# A nanobody against the major tail protein

## The starting design

The starting design is a 115-residue nanobody (VHH) that the modelling cannot place with confidence on its target, the major tail protein. Every structure and outcome here is a computer model's prediction, with no experiment behind it.

Target sequence: MAKVFNVYKKDGSKVLTEVTSPAKITGLLADKTYPKGEFQVSAIEEGKAESEKVDIPEFKTQALIVDPPVEPSETA

Starting nanobody: EVQLVESGGGLVQAGESLRLSCAASGSLGFILEMGWYRQPPGKQREGVAAIDFFGSTDYAESVKGRFAISKANAKNTVYLQMNSLRPEDTAVYYCKVDDILSDYWGQGTQVTVSS

Structure prediction before any mutation:
């Protein structure tokens, strides 16, 4: 309630609206490099106007964790 | 993978100072906020200080004027300068890093203030 964040895509659309920390972007593709400025973040502190947007620098999402098949439950 | 390395805790006498450090490394996306929490003996963990990516700081009322949080962005490191320590500041101090992809906690460092 004291501080929330907005996360935007570079086209101006919001992907997270007024979320508290921790503010985690979801729905990203695994093992993908997102360039600087693809997402932008701002903060709103209680009683203050929304800050200027800051480009999120280039980052890479974690690769998918592929569990091995659960062998005892699938086959003999 | 992300690692938080805490340092700077220890045993001191009332009125003395300590400086805690917490360095984050690994697969971070973008650190939104870094901070310190503490858990006094037999009590719940409580927030102590935080600094966001704009440099805006926030402090628990009990530490205002005595503690100062700062960061070194090039090192992904947050510091807590603890001045005028009191016995009630005795706790395990935890670093927390809120990254755009996930949040992370340090293992904790003991600070003990004797009278």
């Amino acid at each position: 309630m004291a501080k929330v964040f907005n996360v935007y895509k570079k086209d101006g659309s919001k992907v997270l609206t007024e979320v508290t920390s921790p503010a985690k972007i979801t729905g990203l593709l695994a093992d993908k490099t997102y360039p600087k400025g693809e997402f932008q973040v701002s903060a709103i502190e209680e009683g203050k106007a929304e800050s200027e947007k800051v480009d999120i620098p280039e980052f890479k999402t974690q690769a998918l964790i592929v569990d091995p098949p659960v062998e005892p439950s699938e086959t003999a | 993978e992300v690692q938080l390395v805490e340092s700077g805790g220890g045993l001191v006498q009332a009125g003395e100072s300590l400086r805690l450090s917490c360095a984050a490394s690994g697969s971070l996306g973008f650190i939104l906020e870094m901070g310190w929490y503490r858990q006094p003996p037999g009590k719940q963990r409580e927030g102590v200080a935080a600094i966001d990516f704009f440099g805006s700081t926030d402090y628990a009322e009990s530490v205002k004027g005595r503690f100062a949080i700062s960061k070194a962005n090039a090192k992904n490191t947050v510091y807590l300068q603890m001045n005028s320590l009191r016995p009630e500041d005795t706790a395990v101090y935890y670093c927390k890093v809120d990254d755009i992809l996930s949040d992370y906690w340090g293992q904790g460092t003991q600070v003990t203030v004797s009278s």

Residues are numbered sequentially along each chain, not by an antibody scheme. All substitutions are in the nanobody, and each variant is built on and compared with the working design, the best one so far.

## Across the three CDR loops

The first variant combines Leu32Met in CDR1, Ser56His in CDR2, and Leu101Trp and Ser102Gln in CDR3. Predicted affinity is lower. Neither this variant nor its parent has a reliable position on the target, so contacts cannot explain the decline.

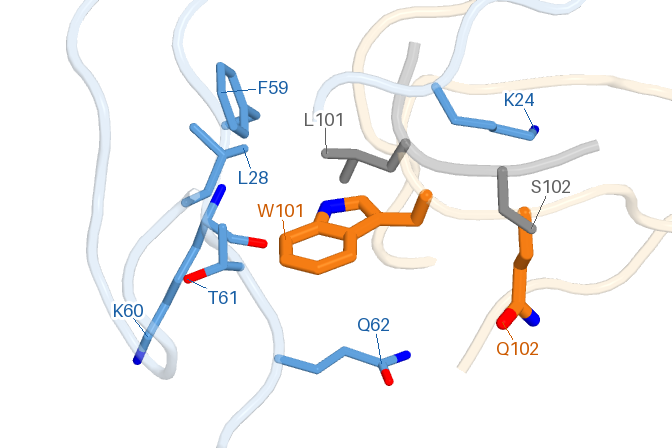
Leu101Trp and Ser102Gln with target Lys24, Leu28 and Phe59 to Gln62; close-ups show old side chains in gray, new ones in orange and target residues in blue. Dashes in these pictures mark polar contacts in a single prediction; the text goes by what most predictions agree on, which may be fewer bonds.

Phe53Leu, in CDR2, leaves predicted binding essentially unchanged and is not kept. The placement remains uncertain with either side chain, so the comparison says little about what this position needs in a formed interface.

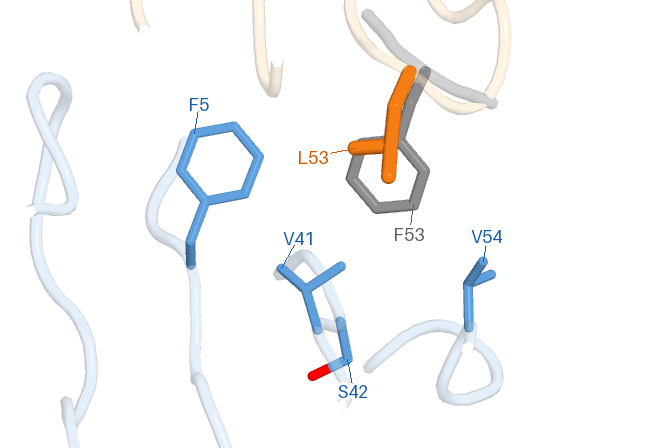
Phe53Leu with target Phe5, Val41, Ser42 and Val54.

Asp98Phe, in CDR3, gives a large predicted gain. The nanobody now adopts a well-defined position, with the new ring against target Phe5, Thr20, Ser21 and Ala23. Burying a carboxylate is costly, whereas a phenyl ring benefits from leaving water, so Phe98 probably anchors the loop on this uncharged patch. This variant becomes the working design.

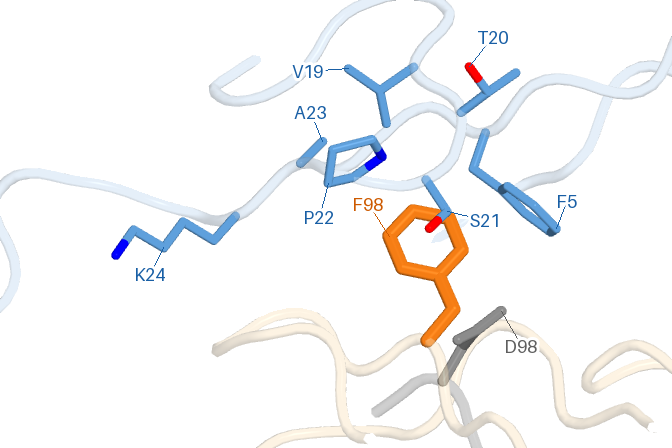
Asp98Phe with target Phe5 and Val19 to Lys24.

With Phe30Leu in CDR1 and Ile100His, Leu101Gln and Asp103Ser in CDR3, predicted affinity decreases sharply and the placement becomes uncertain again. In the working design, Phe30 rests on target Val41, Ile56 and Pro57. Ile100 forms a backbone-to-backbone hydrogen bond with target Ile25 and lies against that residue, Ile56 and Phe59, while Leu101 also meets Phe59. Asp103 hydrogen-bonds to target Ser21 and sits against Pro22. Polar groups probably suit the hydrophobic Phe59 region poorly, but no single substitution can be blamed.

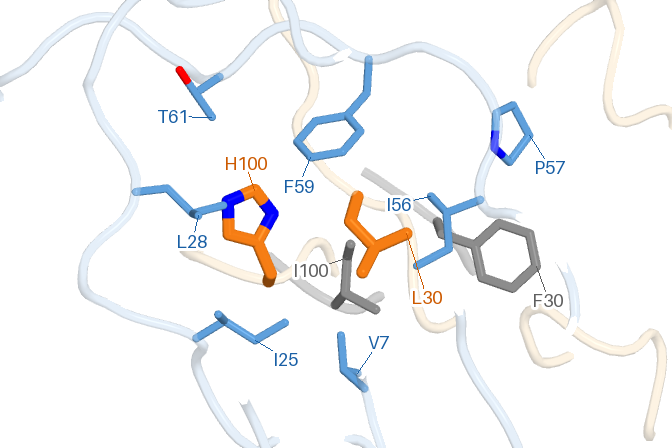
Ile100His and Phe30Leu with target residues including Ile25, Ile56, Pro57 and Phe59.

## CDR1 and CDR2 at the target's strands and nearby loops

Leu32Ile, in CDR1, makes no appreciable difference to predicted affinity. Leucine contacts target Phe5 and Val41, whereas isoleucine retains only Phe5. The Val41 contact therefore seems dispensable at this position, and the working design keeps its leucine.

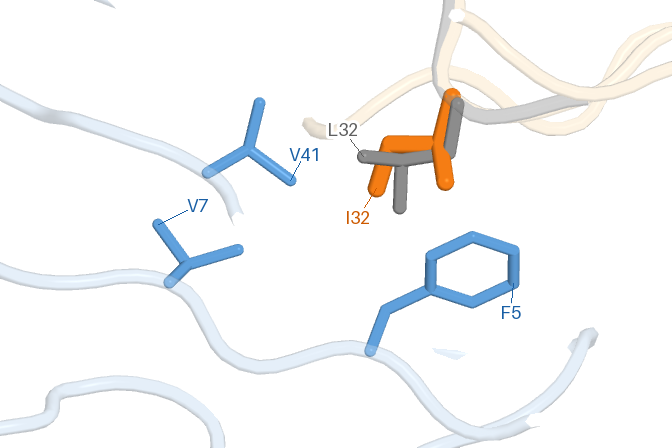
Leu32Ile with target Phe5, Val7 and Val41.

Phe54Leu, in CDR2, is superior by the score and is carried forward. The phenylalanine lies against target Ala43, Ser51 and Val54, which the leucine only grazes. Lighter contact does not itself explain a gain, although the smaller side chain may let the rest of the loop settle more comfortably.

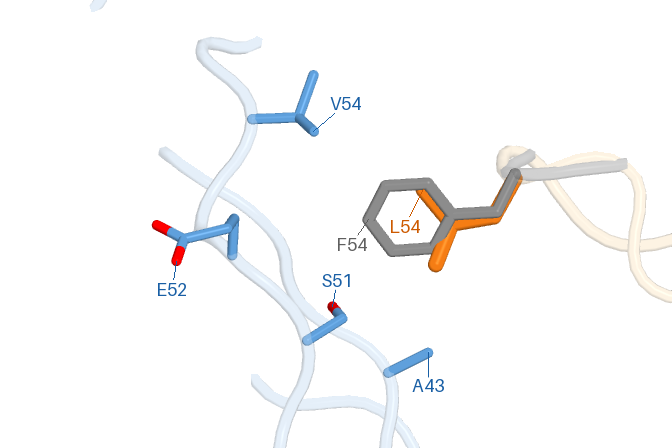
Phe54Leu with target Ala43, Ser51, Glu52 and Val54.

The next variant joins Leu28Ile and Leu32Ile in CDR1 with Gly55Ser in CDR2 and Ser102Gly in CDR3. Predicted affinity increases, and all four enter the working design. Little changes locally: position 28 still brushes target Phe59, position 102 still brushes target Lys24, position 55 makes no persistent contact, and Ile32 again keeps Phe5 while releasing Val41.

The new interactions arise elsewhere. Framework residue Glu1 gains a backbone hydrogen bond to target Gln62, Asp58 forms a salt bridge with target Lys3, and Asp103 bonds to the backbone of target Ala23. A small adjustment of the whole fit may be responsible, but it cannot be assigned to any one substitution.

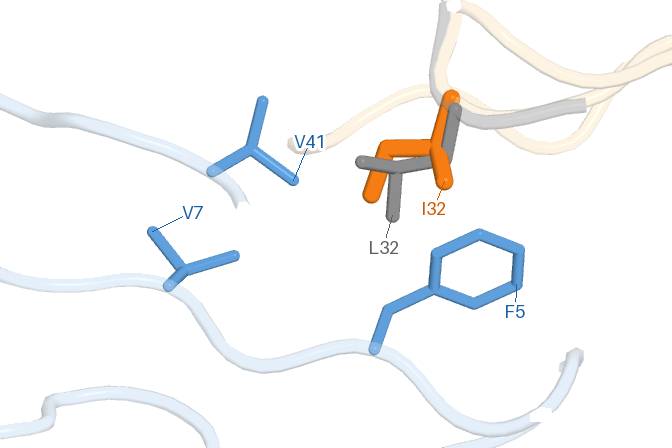
Leu32Ile, one of this variant's substitutions, with target Phe5, Val7 and Val41.

## CDR3 and its neighboring loops

Leu101Val reduces predicted binding. Leucine sits firmly against target Phe59, whereas valine makes only glancing contact with it and with target Lys24 and Leu28. Both side chains are hydrophobic, so the loss probably reflects valine's shorter reach. Leu101 stays.

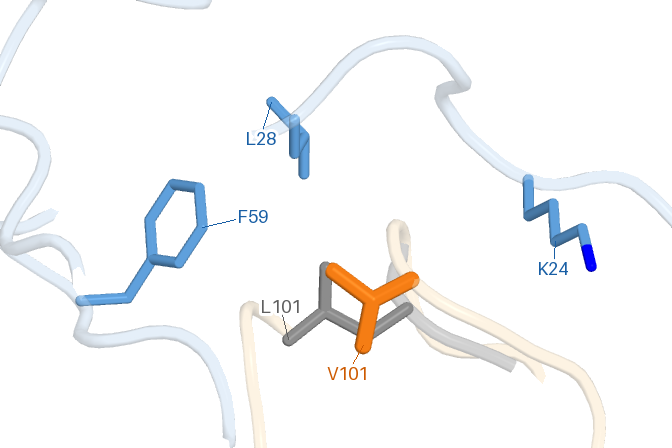
Leu101Val with target Lys24, Leu28 and Phe59.

For Asp103Val, predicted affinity is much lower. Valine preserves the contact with target Pro22 but cannot replace the aspartate's hydrogen bonds to Ser21 and the Ala23 backbone. The surrounding packing also shifts: target Val41 exchanges Phe30 for Ile32, and Phe98 moves from target Thr20 to Val19. The Asp58 salt bridge disappears too. This suggests that the polar contacts of Asp103 help hold the wider interface in register.

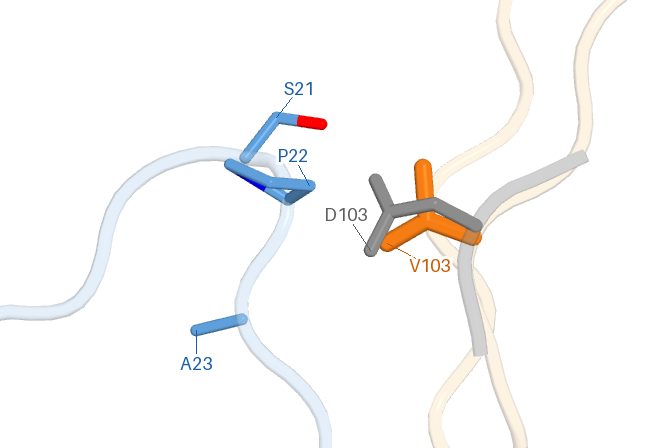
Asp103Val with target Ser21, Pro22 and Ala23.

Together, Phe30Leu, Ser56Phe, Asp58Phe and Ile100Asn produce a large predicted loss, leaving no dependable model of the complex. In the working design, Ser56 hydrogen-bonds to target Lys3 and Glu45, and Asp58 pairs with Lys3; phenylalanine side chains can do neither. Meanwhile, the hydrophobic surface around target Ile56 is offered a smaller residue at 30 and a polar one at 100. Any of these mismatches could contribute.

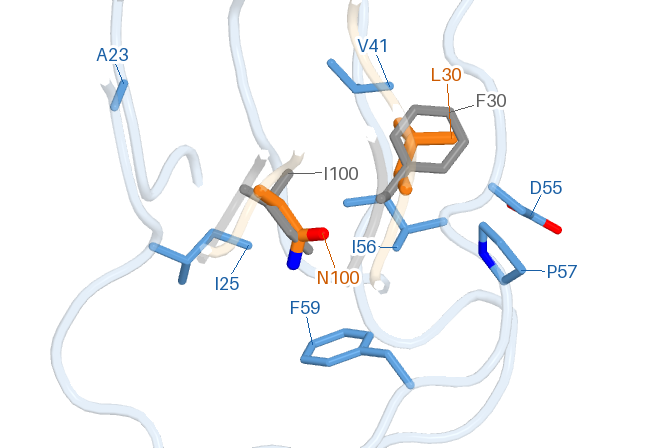
Ile100Asn and Phe30Leu with target residues including Ile25, Val41, Ile56, Pro57 and Phe59.

The combination of Phe30Tyr, Glu33Leu, Phe98Met and Leu101Glu is far inferior by the score, and its position on the target is unresolved. It adds a hydroxyl to the ring that covers target Val41, Ile56 and Pro57, and replaces both Glu33 and Phe98 where they meet target Phe5. It also introduces a charge at the position facing target Phe59. The separate effects cannot be untangled.

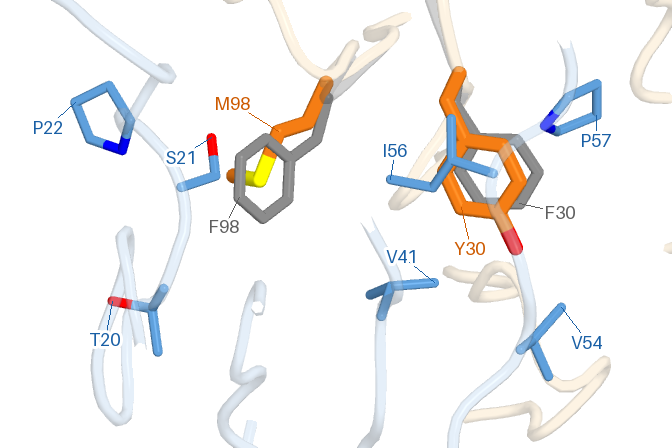
Phe98Met and Phe30Tyr, laid onto the working design's pose, with target Thr20 to Pro22, Val41, Val54, Ile56 and Pro57.

Phe98Glu alone lowers predicted affinity steeply. Glutamate still reaches target Ser21 and Ala23, even adding a hydrogen bond to the Ala23 backbone, but gives up Phe5 and Thr20. Asp103 loses its own bond to that backbone, and the Asp58 salt bridge breaks. As with the original aspartate, an acidic side chain appears to be a poor substitute for the ring's nonpolar surface.

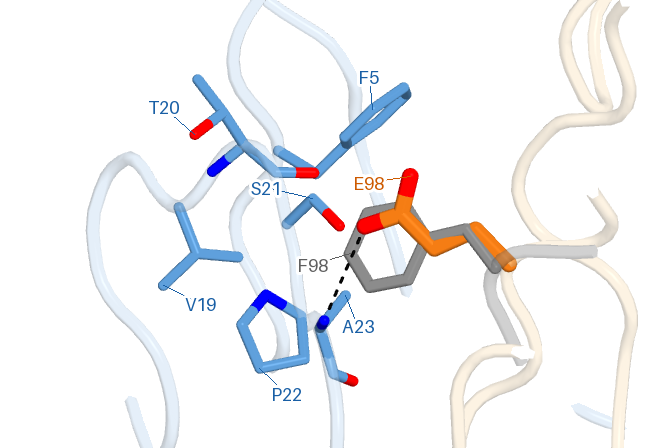
Phe98Glu with target Phe5 and Val19 to Ala23.

When Phe53Ile, Asp58Ala, Phe98Leu and Gly102Val are combined, predicted binding is greatly reduced and the nanobody can no longer be placed reliably. Phe53 in the working design spans target Phe5, Val41, Ser42, Ala43 and Val54, so the variant shrinks both this ring and Phe98 beside Phe5. It also removes the charge that pairs with target Lys3 and adds bulk near target Lys24. Lost aromatic packing is a plausible cause, though it is not isolated here.

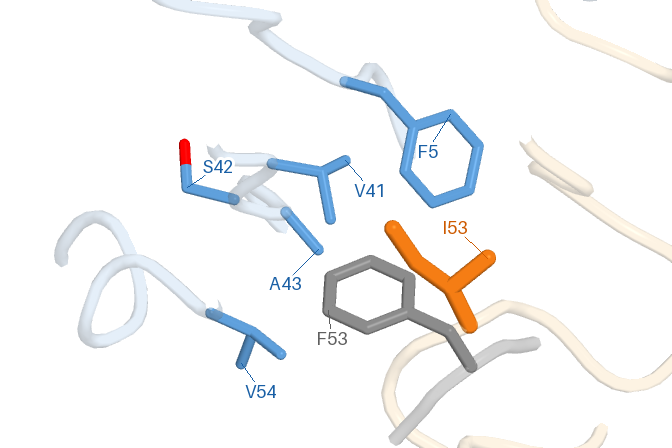
Phe53Ile, laid onto the working design's pose, with target Phe5, Val41 to Ala43 and Val54.

Glu33Arg, in CDR1, brings a large predicted loss by itself, and the model loses confidence in the placement. Glu33 lies against target Phe5, a contact that does not explain so strong an effect. Arginine may be too long for the space, or its positive charge may be unwelcome with target Lys3 nearby.

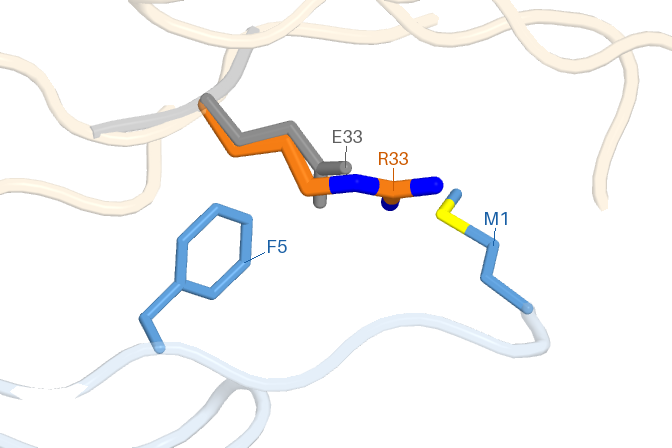
Glu33Arg, laid onto the working design's pose, with target Met1 and Phe5.

With Asp103Gly, predicted affinity is far lower. The hydrogen bonds to target Ser21 and Ala23 vanish, leaving only faint contact with Pro22 and Ala23. Phe30 releases target Val41, Ile100 releases target Phe59, and Asp58 loses its salt bridge. New contacts of Ile32, Asp58 and Lys96 with target Val41, Met1 and Ser21, respectively, do not compensate. Since glycine and valine both fare badly, the missing carboxylate is a likelier cause than side-chain size.

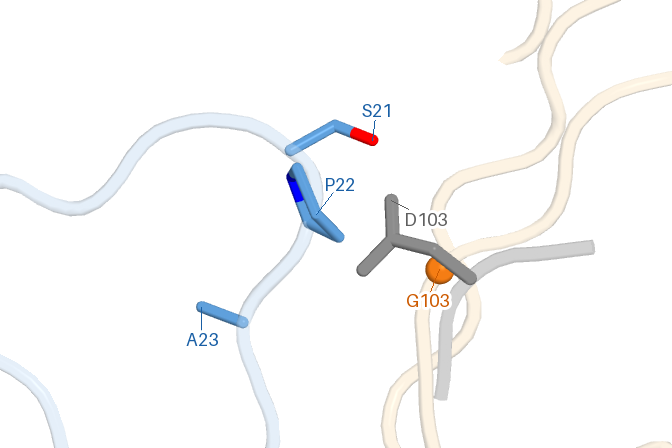
Asp103Gly with target Ser21, Pro22 and Ala23.

## From target Lys3 to the Ile25 and Ile56 surface

Ser56Gln, in CDR2, leaves predicted affinity about level and is not adopted. The serine's hydrogen bonds to target Lys3 and Glu45 give way to marginal contacts, and the Asp58 salt bridge to Lys3 is lost. These polar interactions seem to contribute little overall, perhaps because water competes for them. The loss of this salt bridge is thus unlikely to account for the large declines in earlier variants.

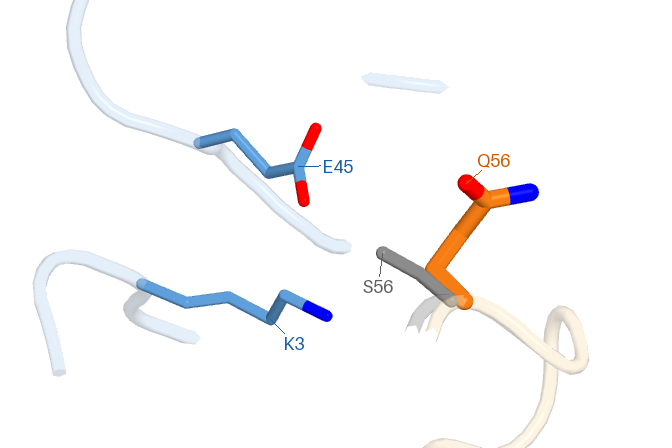
Ser56Gln with target Lys3 and Glu45.

Ile100Asp, in CDR3, causes a large decrease in predicted affinity. The backbone hydrogen bond to target Ile25 survives, as does contact with target Ile56, but packing against Ile25 and Phe59 is gone. Elsewhere, Ile32 gains target Val41, while the Glu1 hydrogen bond and Asp58 salt bridge are lost. The backbone pairing is evidently insufficient: this hydrophobic site appears to need a nonpolar side chain as well.

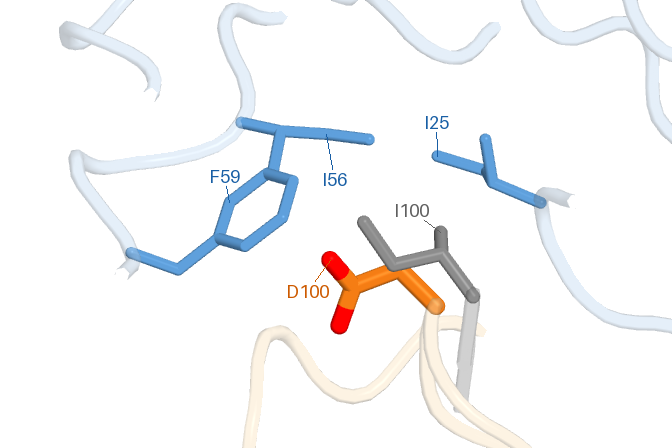
Ile100Asp with target Ile25, Ile56 and Phe59.

Ile28Val and Ile100Val, combined with the reversions Ser55Gly and Phe98Asp, are much inferior by the score. Val28 drops the slight contact with target Phe59, and position 55 remains clear of the target. Val100 keeps its backbone bond and packing with target Ile25 but no longer reaches Ile56 or Phe59.

Asp98 abandons target Phe5, Thr20 and Ala23 to hydrogen-bond with Ser21 and lie against Pro22. Lys96 and Asp103 lose their bonds to Ser21, and Asp103 its bond to Ala23, which Ile32 now contacts. The result agrees with the other acidic variants at 98, although the shortened side chain at 100 may also contribute.

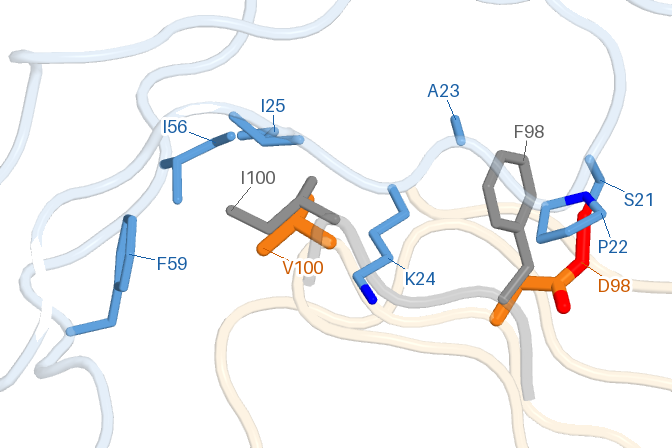
Phe98Asp and Ile100Val with target Ser21 to Ile25, Ile56 and Phe59.

Ser27Ala, Phe30Leu and Ile32His in CDR1, together with Asp103His, give a large predicted loss and no trustworthy placement. They alter the residues facing target Gln62, the Val41 and Ile56 patch, Phe5, and the Ser21 loop, respectively. Removing Asp103 could suffice, given the single substitutions there. Phe30Leu again accompanies a steep decline, but it is never tested alone.

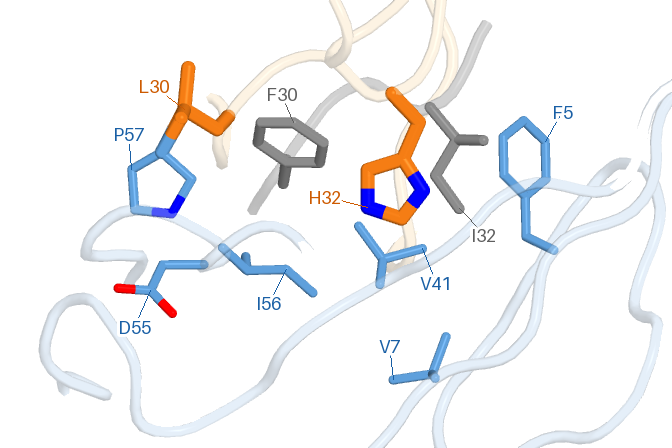
Phe30Leu and Ile32His with target Phe5, Val7, Val41 and Asp55 to Pro57.

## The complex as a whole

The best design overall carries Leu28Ile, Leu32Ile, Phe54Leu, Gly55Ser, Asp98Phe and Ser102Gly. Its predicted affinity is far higher than that of the starting design, and its interface is modelled with confidence.

Final nanobody: EVQLVESGGGLVQAGESLRLSCAASGSIGFIIEMGWYRQPPGKQREGVAAIDFLSSTDYAESVKGRFAISKANAKNTVYLQMNSLRPEDTAVYYCKVFDILGDYWGQGTQVTVSS

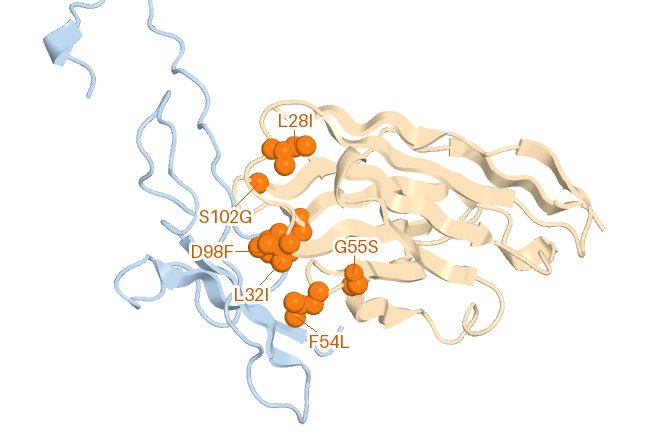
The final complex, with the target in pale blue, the nanobody in pale orange and side chains that differ from the start as orange spheres.

The predictions favor a binder that covers the target's hydrophobic surface while hydrogen-bonding to its Ser21 to Ile25 loop. The clearest preferences lie in CDR3. Position 98 favors phenylalanine against target Phe5 and Ala23. Position 100 favors a hydrophobic residue such as isoleucine, spanning target Ile25, Ile56 and Phe59 while its backbone pairs with Ile25. Position 101 favors the reach of leucine toward Phe59, and position 103 an aspartate that bonds to target Ser21 and the Ala23 backbone.

Phe30 and Phe53 cover the region around target Val41, although neither is tested alone in a well-placed design. Position 32 accepts leucine or isoleucine, position 54 does better with leucine than phenylalanine, and the polar contacts of Ser56 and Asp58 near target Lys3 appear less important. The predictions argue against acidic residues at 98 or 100, arginine in place of Glu33, a shorter side chain at 101, and removal of the carboxylate at 103.